# Fitting a nanobody around a glutamate on a PIN domain

A glutamate on a helix is the most distinctive residue at this site on a bacterial PIN domain-containing protein. It offers a negative charge right beside a patch of hydrophobic side chains, and two loops of the starting nanobody meet over it. All structures and binding changes described here are computed predictions, not laboratory observations.

Target sequence: MSCFLDTHITIWLYEKRLDLLSEKAKQYIEKNDLFISPVVKLEIEYLFEIKKIKDNSETICNFLEKTIDLKIEKSSFPEIIKISLNEKWTRDPFDRIIVAHSKLKDYTLISKDKKINKNYFRTLY

Starting nanobody: EVQLVESGGGLVQPGGSLRLSCAASDYSPLIVGRGWYRQAPGKGREFVAAIKSGGSTEYADSVKGRFTISRDNSKNTVYLQMNSLRAEDTAVYYCAALSYLSDTPNYWGQGTQVTVSS

Here is the predicted structure of the unmutated complex.
């Protein structure tokens, strides 16, 4: 089966901040093929640019691809955006697109974010 | 969940050879290392050999030059070629796997007995 990771989960896997993941999330990640929306890569680059993290998106995504077979999911961006227009529970465009992409694929989304958990029933943490 | 099944153990004379196999089921791309441990009677489980997903290998000093770890990714199988066997190699041999999500091996086989005696 397949799942999406949100931006924080992706960064925590890279940094080996495994204490921030629940045992349930770890077990699910272990059993599933791992994907991110392309917008997660963009958000990682943004966080690097504003100095919230030390490594850029290319370094993080390439490391995780080589190490744990993380893939960037390639669904049509216009289709994702169409769904994201209905995600009015947040003003964060990254979260809207990440959840919309997860809904399009009907994949579980691994996320600790409380708003995401409230508004996408296939969210796991 | 990754399950590991060992085979190839048995009785062998000193100086002989055995080849152990460890097949993995329920593949996980998060497995970053595969290896072998052994436990002799009255002793703790000790490291023997490992192979990382990138292909690099590591051996305990007591087996260097005699044992070779290898893998066949198409069969999801790891091998331990044991040559020049000695009585002190007598143990239960356990296959192990290390997840990226763990600091120590977190998947273990049931073990296969290797007995070296004349």
């Amino acid at each position: 089966m397949s799942c999406f990771l949100d931006t924080h989960i992706t960064i925590w896997l890279y940094e080996k901040r495994l204490d921030l993941l629940s045992e349930k999330a770890k077990q699910y990640i272990e059993k599933n093929d791992l994907f991110i929306s392309p917008v997660v890569k963009l958000e990682i680059e943004y966080l690097f640019e504003i100095k919230k993290i030390k490594d850029n998106s290319e370094t993080i995504c390439n490391f995780l691809e080589k190490t744990i077979d993380l893939k960037i999911e390639k669904s049509s961006f216009p289709e994702i955006i169409k769904i994201s227009l209905n995600e009015k529970w947040t003003r964060d465009p990254f979260d809207r697109i990440i959840v919309a992409h997860s809904k399009l694929k009907d994949y579980t989304l691994i996320s600790k974010d409380k708003k995401i958990n409230k508004n996408y029933f296939r969210t796991l943490y | 969940e990754v399950q590991l099944v060992e085979s190839g153990g048995g009785l062998v004379q000193p100086g002989g050879s055995l080849r152990l196999s460890c097949a993995a089921s329920d593949y996980s791309p998060l497995i970053v290392g595969r290896g072998w441990y052994r436990q002799a009677p009255g002793k703790g489980r000790e490291f023997v050999a490992a192979i990382k997903s990138g292909g690099s290998t590591e051996y305990a000093d007591s087996v260097k030059g005699r044992f070779t770890i290898s893998r066949d990714n198409s069969k999801n199988t790891v091998y331990l070629q044991m040559n020049s066997l000695r009585a002190e190699d007598t143990a239960v041999y356990y296959c192990a796997a290390l997840s990226y999500l763990s600091d120590t091996p977190n998947y273990w086989g049931q073990g296969t007995q290797v007995t070296v005696s004349s």

Numbering runs sequentially along each chain, without an antibody scheme. The glutamate, target E30, hydrogen-bonds with binder S99 and Y107 in CDR3. In CDR1, binder L30 rests against target I29, E30, L34 and I68. Each step applies its swaps to the current lead, initially the starting nanobody.

## Step 1: L30->N, L101->R, Y107->R

Asparagine in CDR1 and two arginines in CDR3 are predicted to be severely damaging. The old leucines both cover target I29 and E30, but the variant cannot be placed reliably. Although arginine could pair with E30, losing hydrophobic cover may cost more.

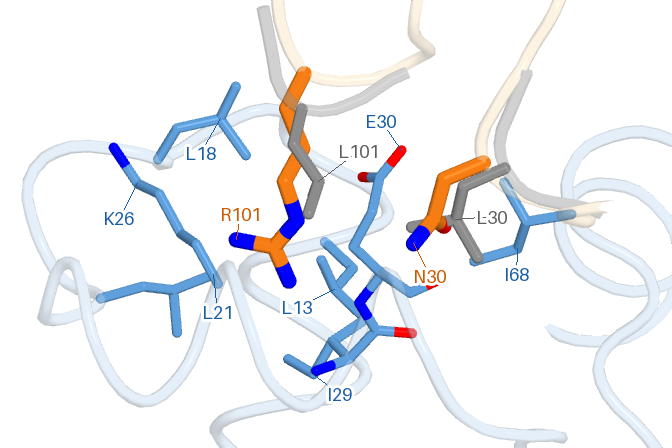
L101->R and L30->N laid onto the earlier pose near target I29, E30 and I68, with old side chains gray, new ones orange and target residues blue. Dashes in these pictures mark polar contacts in a single prediction; the discussion ignores those that don't recur across predictions.

## Step 2: D26->E, S28->Y

Enlarging these two CDR1 residues is predicted to boost binding, and both swaps enter the current lead. Binder Y28 gives up serine's hydrogen bond to the target E30 backbone and lies against target K31, while binder P29 eases off target D69. Binder position 26 makes no lasting contact either way, so the ring against lysine's long side chain is the likelier benefit.

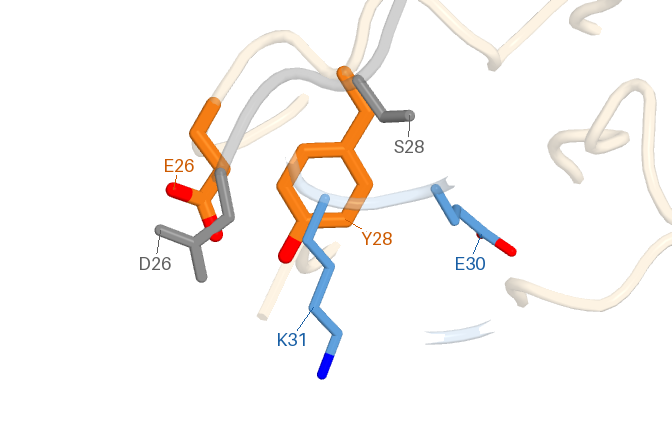
S28->Y and D26->E with target E30 and K31.

## Step 3: P29->W, N106->Y

Adding these aromatics to CDR1 and CDR3 is predicted to destabilize the complex greatly. Binder P29 only grazes target D33 and T67 through D69, and binder N106 brushes target E30. No dependable pose emerges, so crowding by the rings is only a guess.

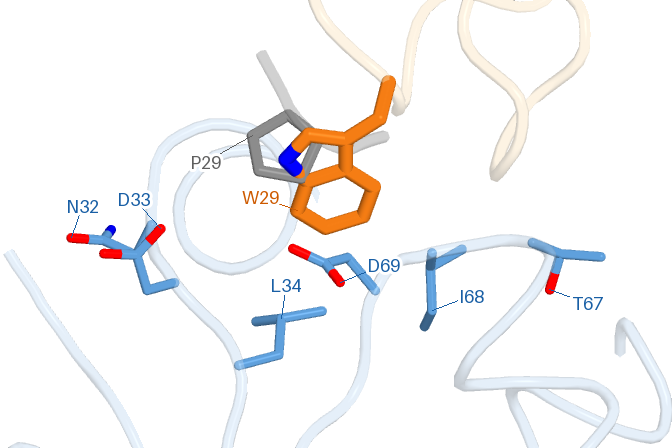
P29->W with target D33, L34, I68 and D69.

## Step 4: Y28->T, V32->I, Y100->F

This trio is far inferior by the score. Binder Y100, in CDR3, lies against target L13, K16, F63, T67 and I68 and hydrogen-bonds to the L13 backbone. Phenylalanine lacks the hydroxyl for that bond, threonine removes the ring on target K31, and isoleucine adds bulk near target T67. With the new pose uncertain, blame cannot be assigned.

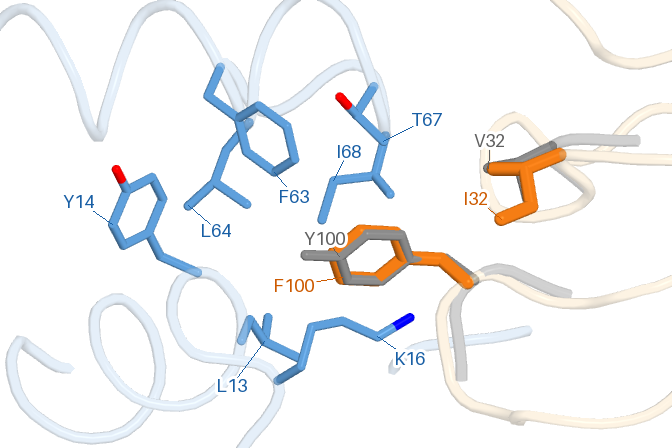
Y100->F and V32->I with target L13, K16, F63, T67 and I68.

## Step 5: S53->K, G54->D

Placing two charges in CDR2 is predicted to be advantageous, and both are carried forward. Where serine only skims target T67, the longer binder K53 hydrogen-bonds to its backbone, plausibly explaining the gain. Binder D54 finds no regular partner, while P29 settles back onto target D69.

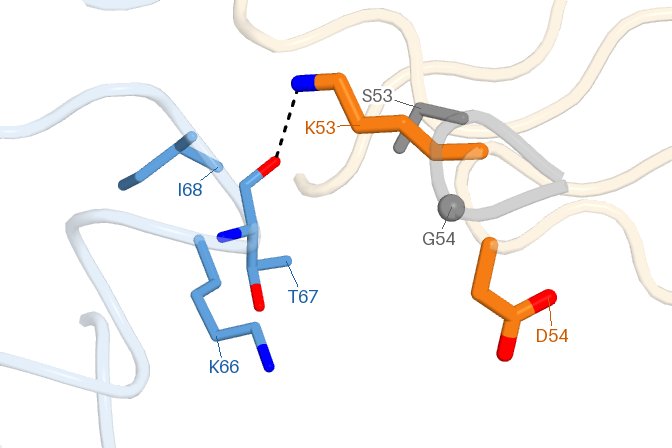
S53->K and G54->D with target K66, T67 and I68.

## Step 6: P29->S, K53->S, D54->S

Serine at all three positions is predicted to diminish binding. Binder S29 stays against target D69 and adds a hydrogen bond to the I68 backbone, but S53 loses the bond to target T67, and position 54 remains unengaged. The lost lysine, or the lost rigidity of proline, may outweigh the new bond.

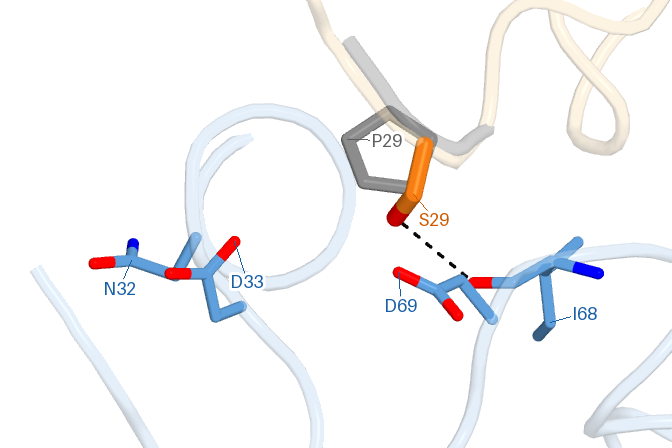
P29->S with target N32, D33, I68 and D69.

## Step 7: Y28->T, K53->S

Shortening these two side chains is predicted to be damaging. Binder T28 leaves target K31 and merely brushes E30, while S53 again misses target T67. Both seem too short to maintain the old contacts.

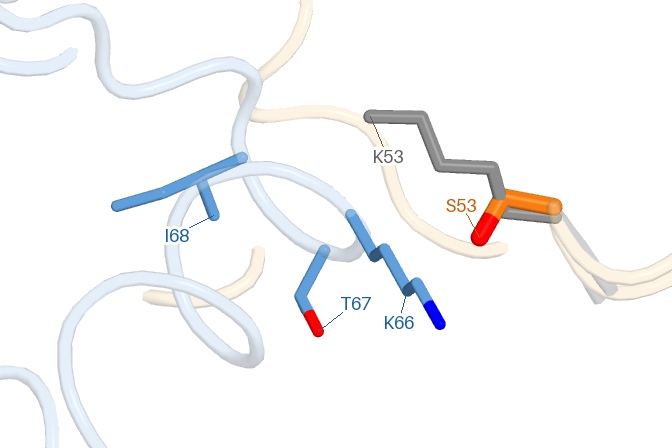
K53->S with target K66, T67 and I68.

## Step 8: Y28->R, P29->H

Arginine and histidine in CDR1 are predicted to be tolerated, with essentially no change, so the current lead stands. Binder R28 still lies along target K31, and H29 hydrogen-bonds to target D33 and D69. Those bonds may be offset elsewhere: binder L30 loses its packing against target L34, and Y107 against target E30.

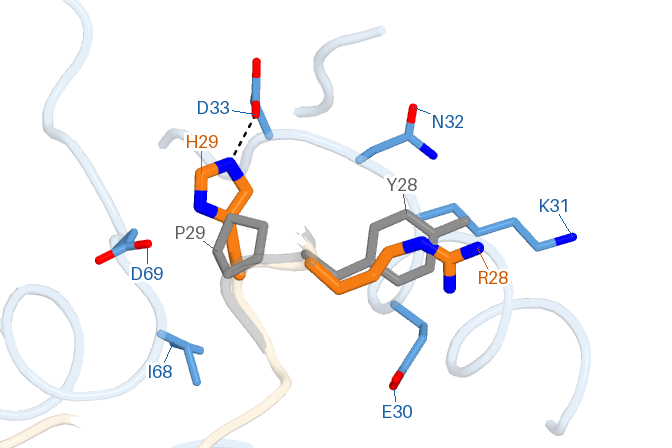
P29->H and Y28->R with target K31, D33 and D69.

## Step 9: Y27->R, S99->E

This charged pair is predicted to diminish binding sharply. Binder Y27 has only a glancing contact with target D69, whereas S99 hydrogen-bonds to target E30. A glutamate there would probably repel E30, though there is no trustworthy pose to confirm it.

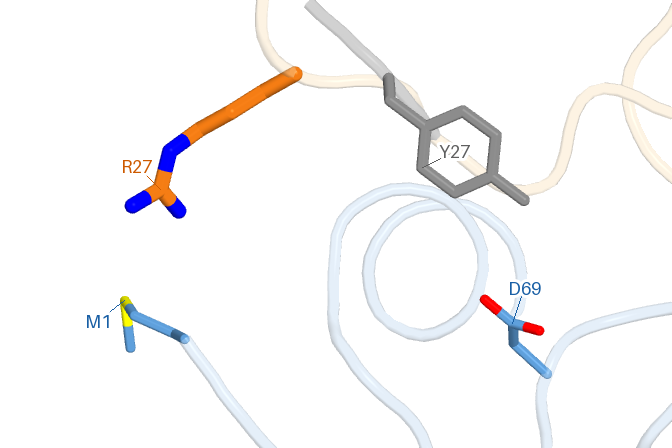
Y27->R laid onto the earlier pose, with target M1 and D69.

## Step 10: L30->F, S99->Y

The variant with these two rings is far inferior by the score. Binder L30 fits the hydrophobic patch beside target E30, and the small S99 bonds to that glutamate. Larger rings may overfill the space, but their contacts cannot be modelled with confidence.

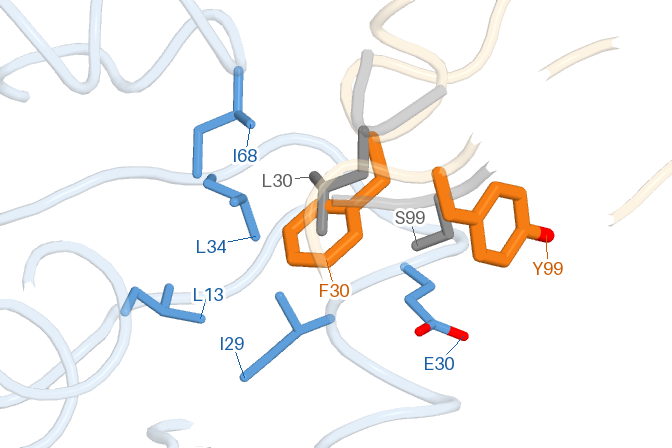
L30->F and S99->Y with target I29, E30, L34 and I68.

## Step 11: Y28->S, P29->S, Y100->F

Two serines and a phenylalanine are predicted to destabilize the complex. Binder S28 and S29 bond to the backbones of target E30 and I68, but the ring on target K31 is gone. Binder F100 keeps tyrosine's packing and its backbone bond to target K16, losing only the bond to L13. The serines' bonds apparently do not repay these losses.

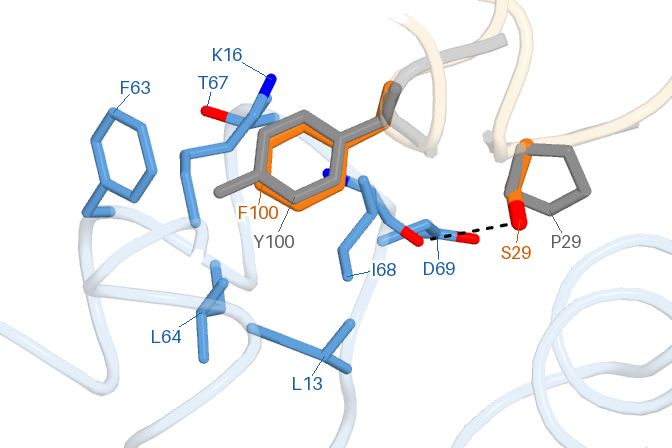
Y100->F and P29->S with target L13, K16, F63, I68 and D69.

## Step 12: Y27->K, P29->T

These CDR1 swaps are inferior by the score. Binder K27 forms no salt bridge with target D69, which tyrosine grazes. Binder T29 trades proline's packing on D69 for faint contacts around target N32 and I68, suggesting a looser fit.

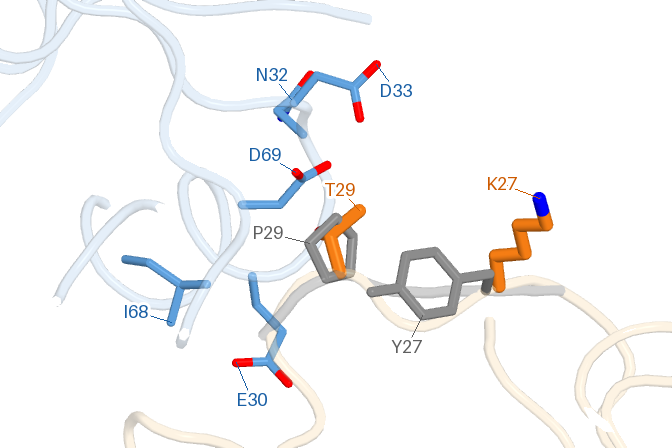
P29->T and Y27->K with target N32, D33, I68 and D69.

## Step 13: Y27->T, S99->T, S102->E

Two threonines and a glutamate are predicted to be highly damaging. Binder T99 touches target E30 without serine's hydrogen bond, and T27 is disengaged. In CDR3, E102 replaces a serine skimming target L18 and sits near target E23. Repulsion and the missing bond probably both hurt, even though binder Y28 gains contact with E30.

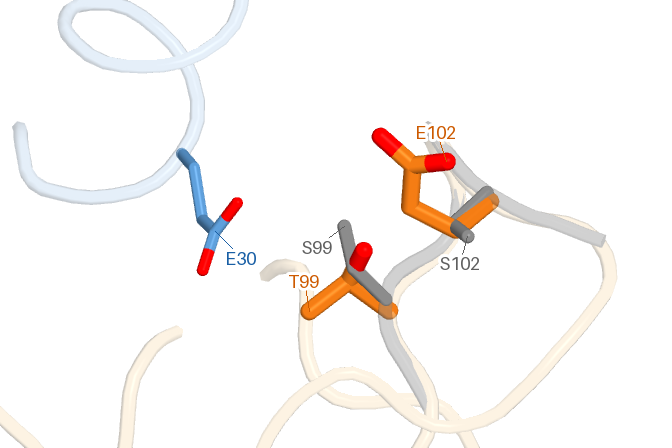
S99->T and S102->E with target E30.

## Step 14: P29->N, Y107->R

Asparagine and arginine here are predicted to diminish binding. Binder N29 exchanges packing on target D69 for a hydrogen bond to D33. Binder R107 replaces tyrosine's bond and packing on target E30 with a salt bridge, and L101 gains target L18. These contacts look favorable and do not readily explain the decline.

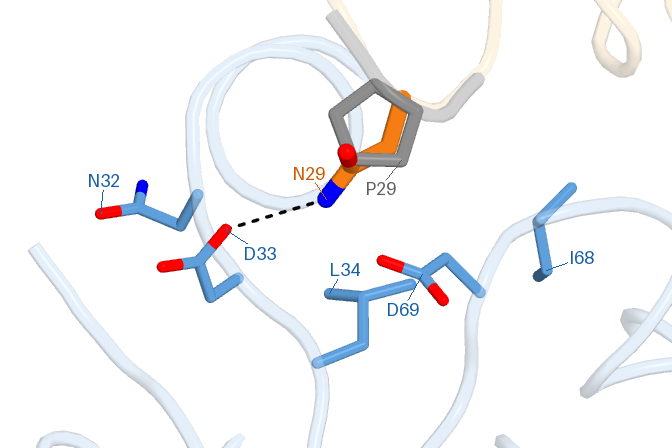
P29->N with target N32, D33 and D69.

## Step 15: P29->H, G33->A, S99->H

Two histidines and an alanine are predicted to stabilize the complex, and all three are kept. Binder H29 moves from target D69 onto E30 and L34, hydrogen-bonding with the backbones of target E30, N32 and I68. Binder H99 preserves the bond to E30, while A33, like glycine, has no lasting contact.

Elsewhere, binder E26 gains a salt bridge to target K31, Y28 leans on target E30, and the L30 backbone bonds to it. Binder L30, K53 and L101 lose their respective contacts with target L34, T67 and K26. A reseated CDR1 may explain the gain, but H29 brings no net benefit in step 8, so its companions probably matter.

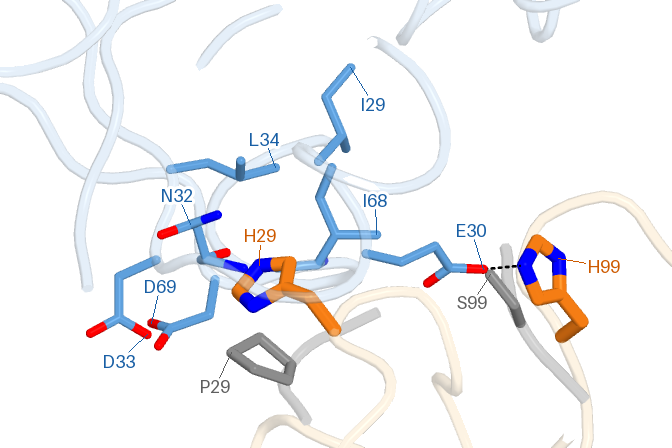
P29->H and S99->H with target E30, N32, L34 and I68.

## The design with D26->E, S28->Y, P29->H, G33->A, S53->K, G54->D and S99->H

The step 15 design is the best overall, far superior to the start by the score, with a moderately confident predicted interface.

Final nanobody: EVQLVESGGGLVQPGGSLRLSCAASEYYHLIVARGWYRQAPGKGREFVAAIKKDGSTEYADSVKGRFTISRDNSKNTVYLQMNSLRAEDTAVYYCAALHYLSDTPNYWGQGTQVTVSS

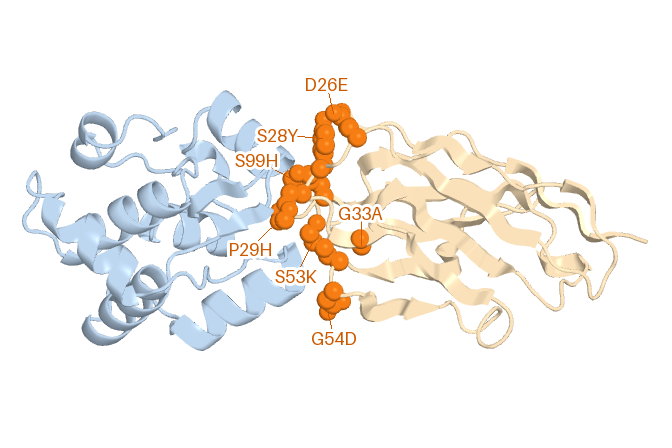
The whole complex, with the target pale blue, the binder pale orange and side chains that differ from the start as orange spheres.

## What this target wants

The predictions favor surrounding target E30 with hydrogen bonds while covering the hydrophobic surface beside it. In the binder's CDR3, that means histidine or serine at 99, tyrosine at 100 and 107, and leucine at 101. In CDR1, they favor leucine at 30, tyrosine at 28 against target K31, and, in the right setting, histidine at 29 to engage the target backbone. In CDR2, the long K53 ends up against target I68 and D69, with D54 against target K66.

The predictions disfavor designs with polar replacements for the leucines, large aromatics at binder positions 29, 30 or 99, acids near target E30 or E23, or replacements for binder Y27. Extra polar contacts do not reliably compensate for lost packing. Because every step combines swaps, these preferences for individual positions remain inferences.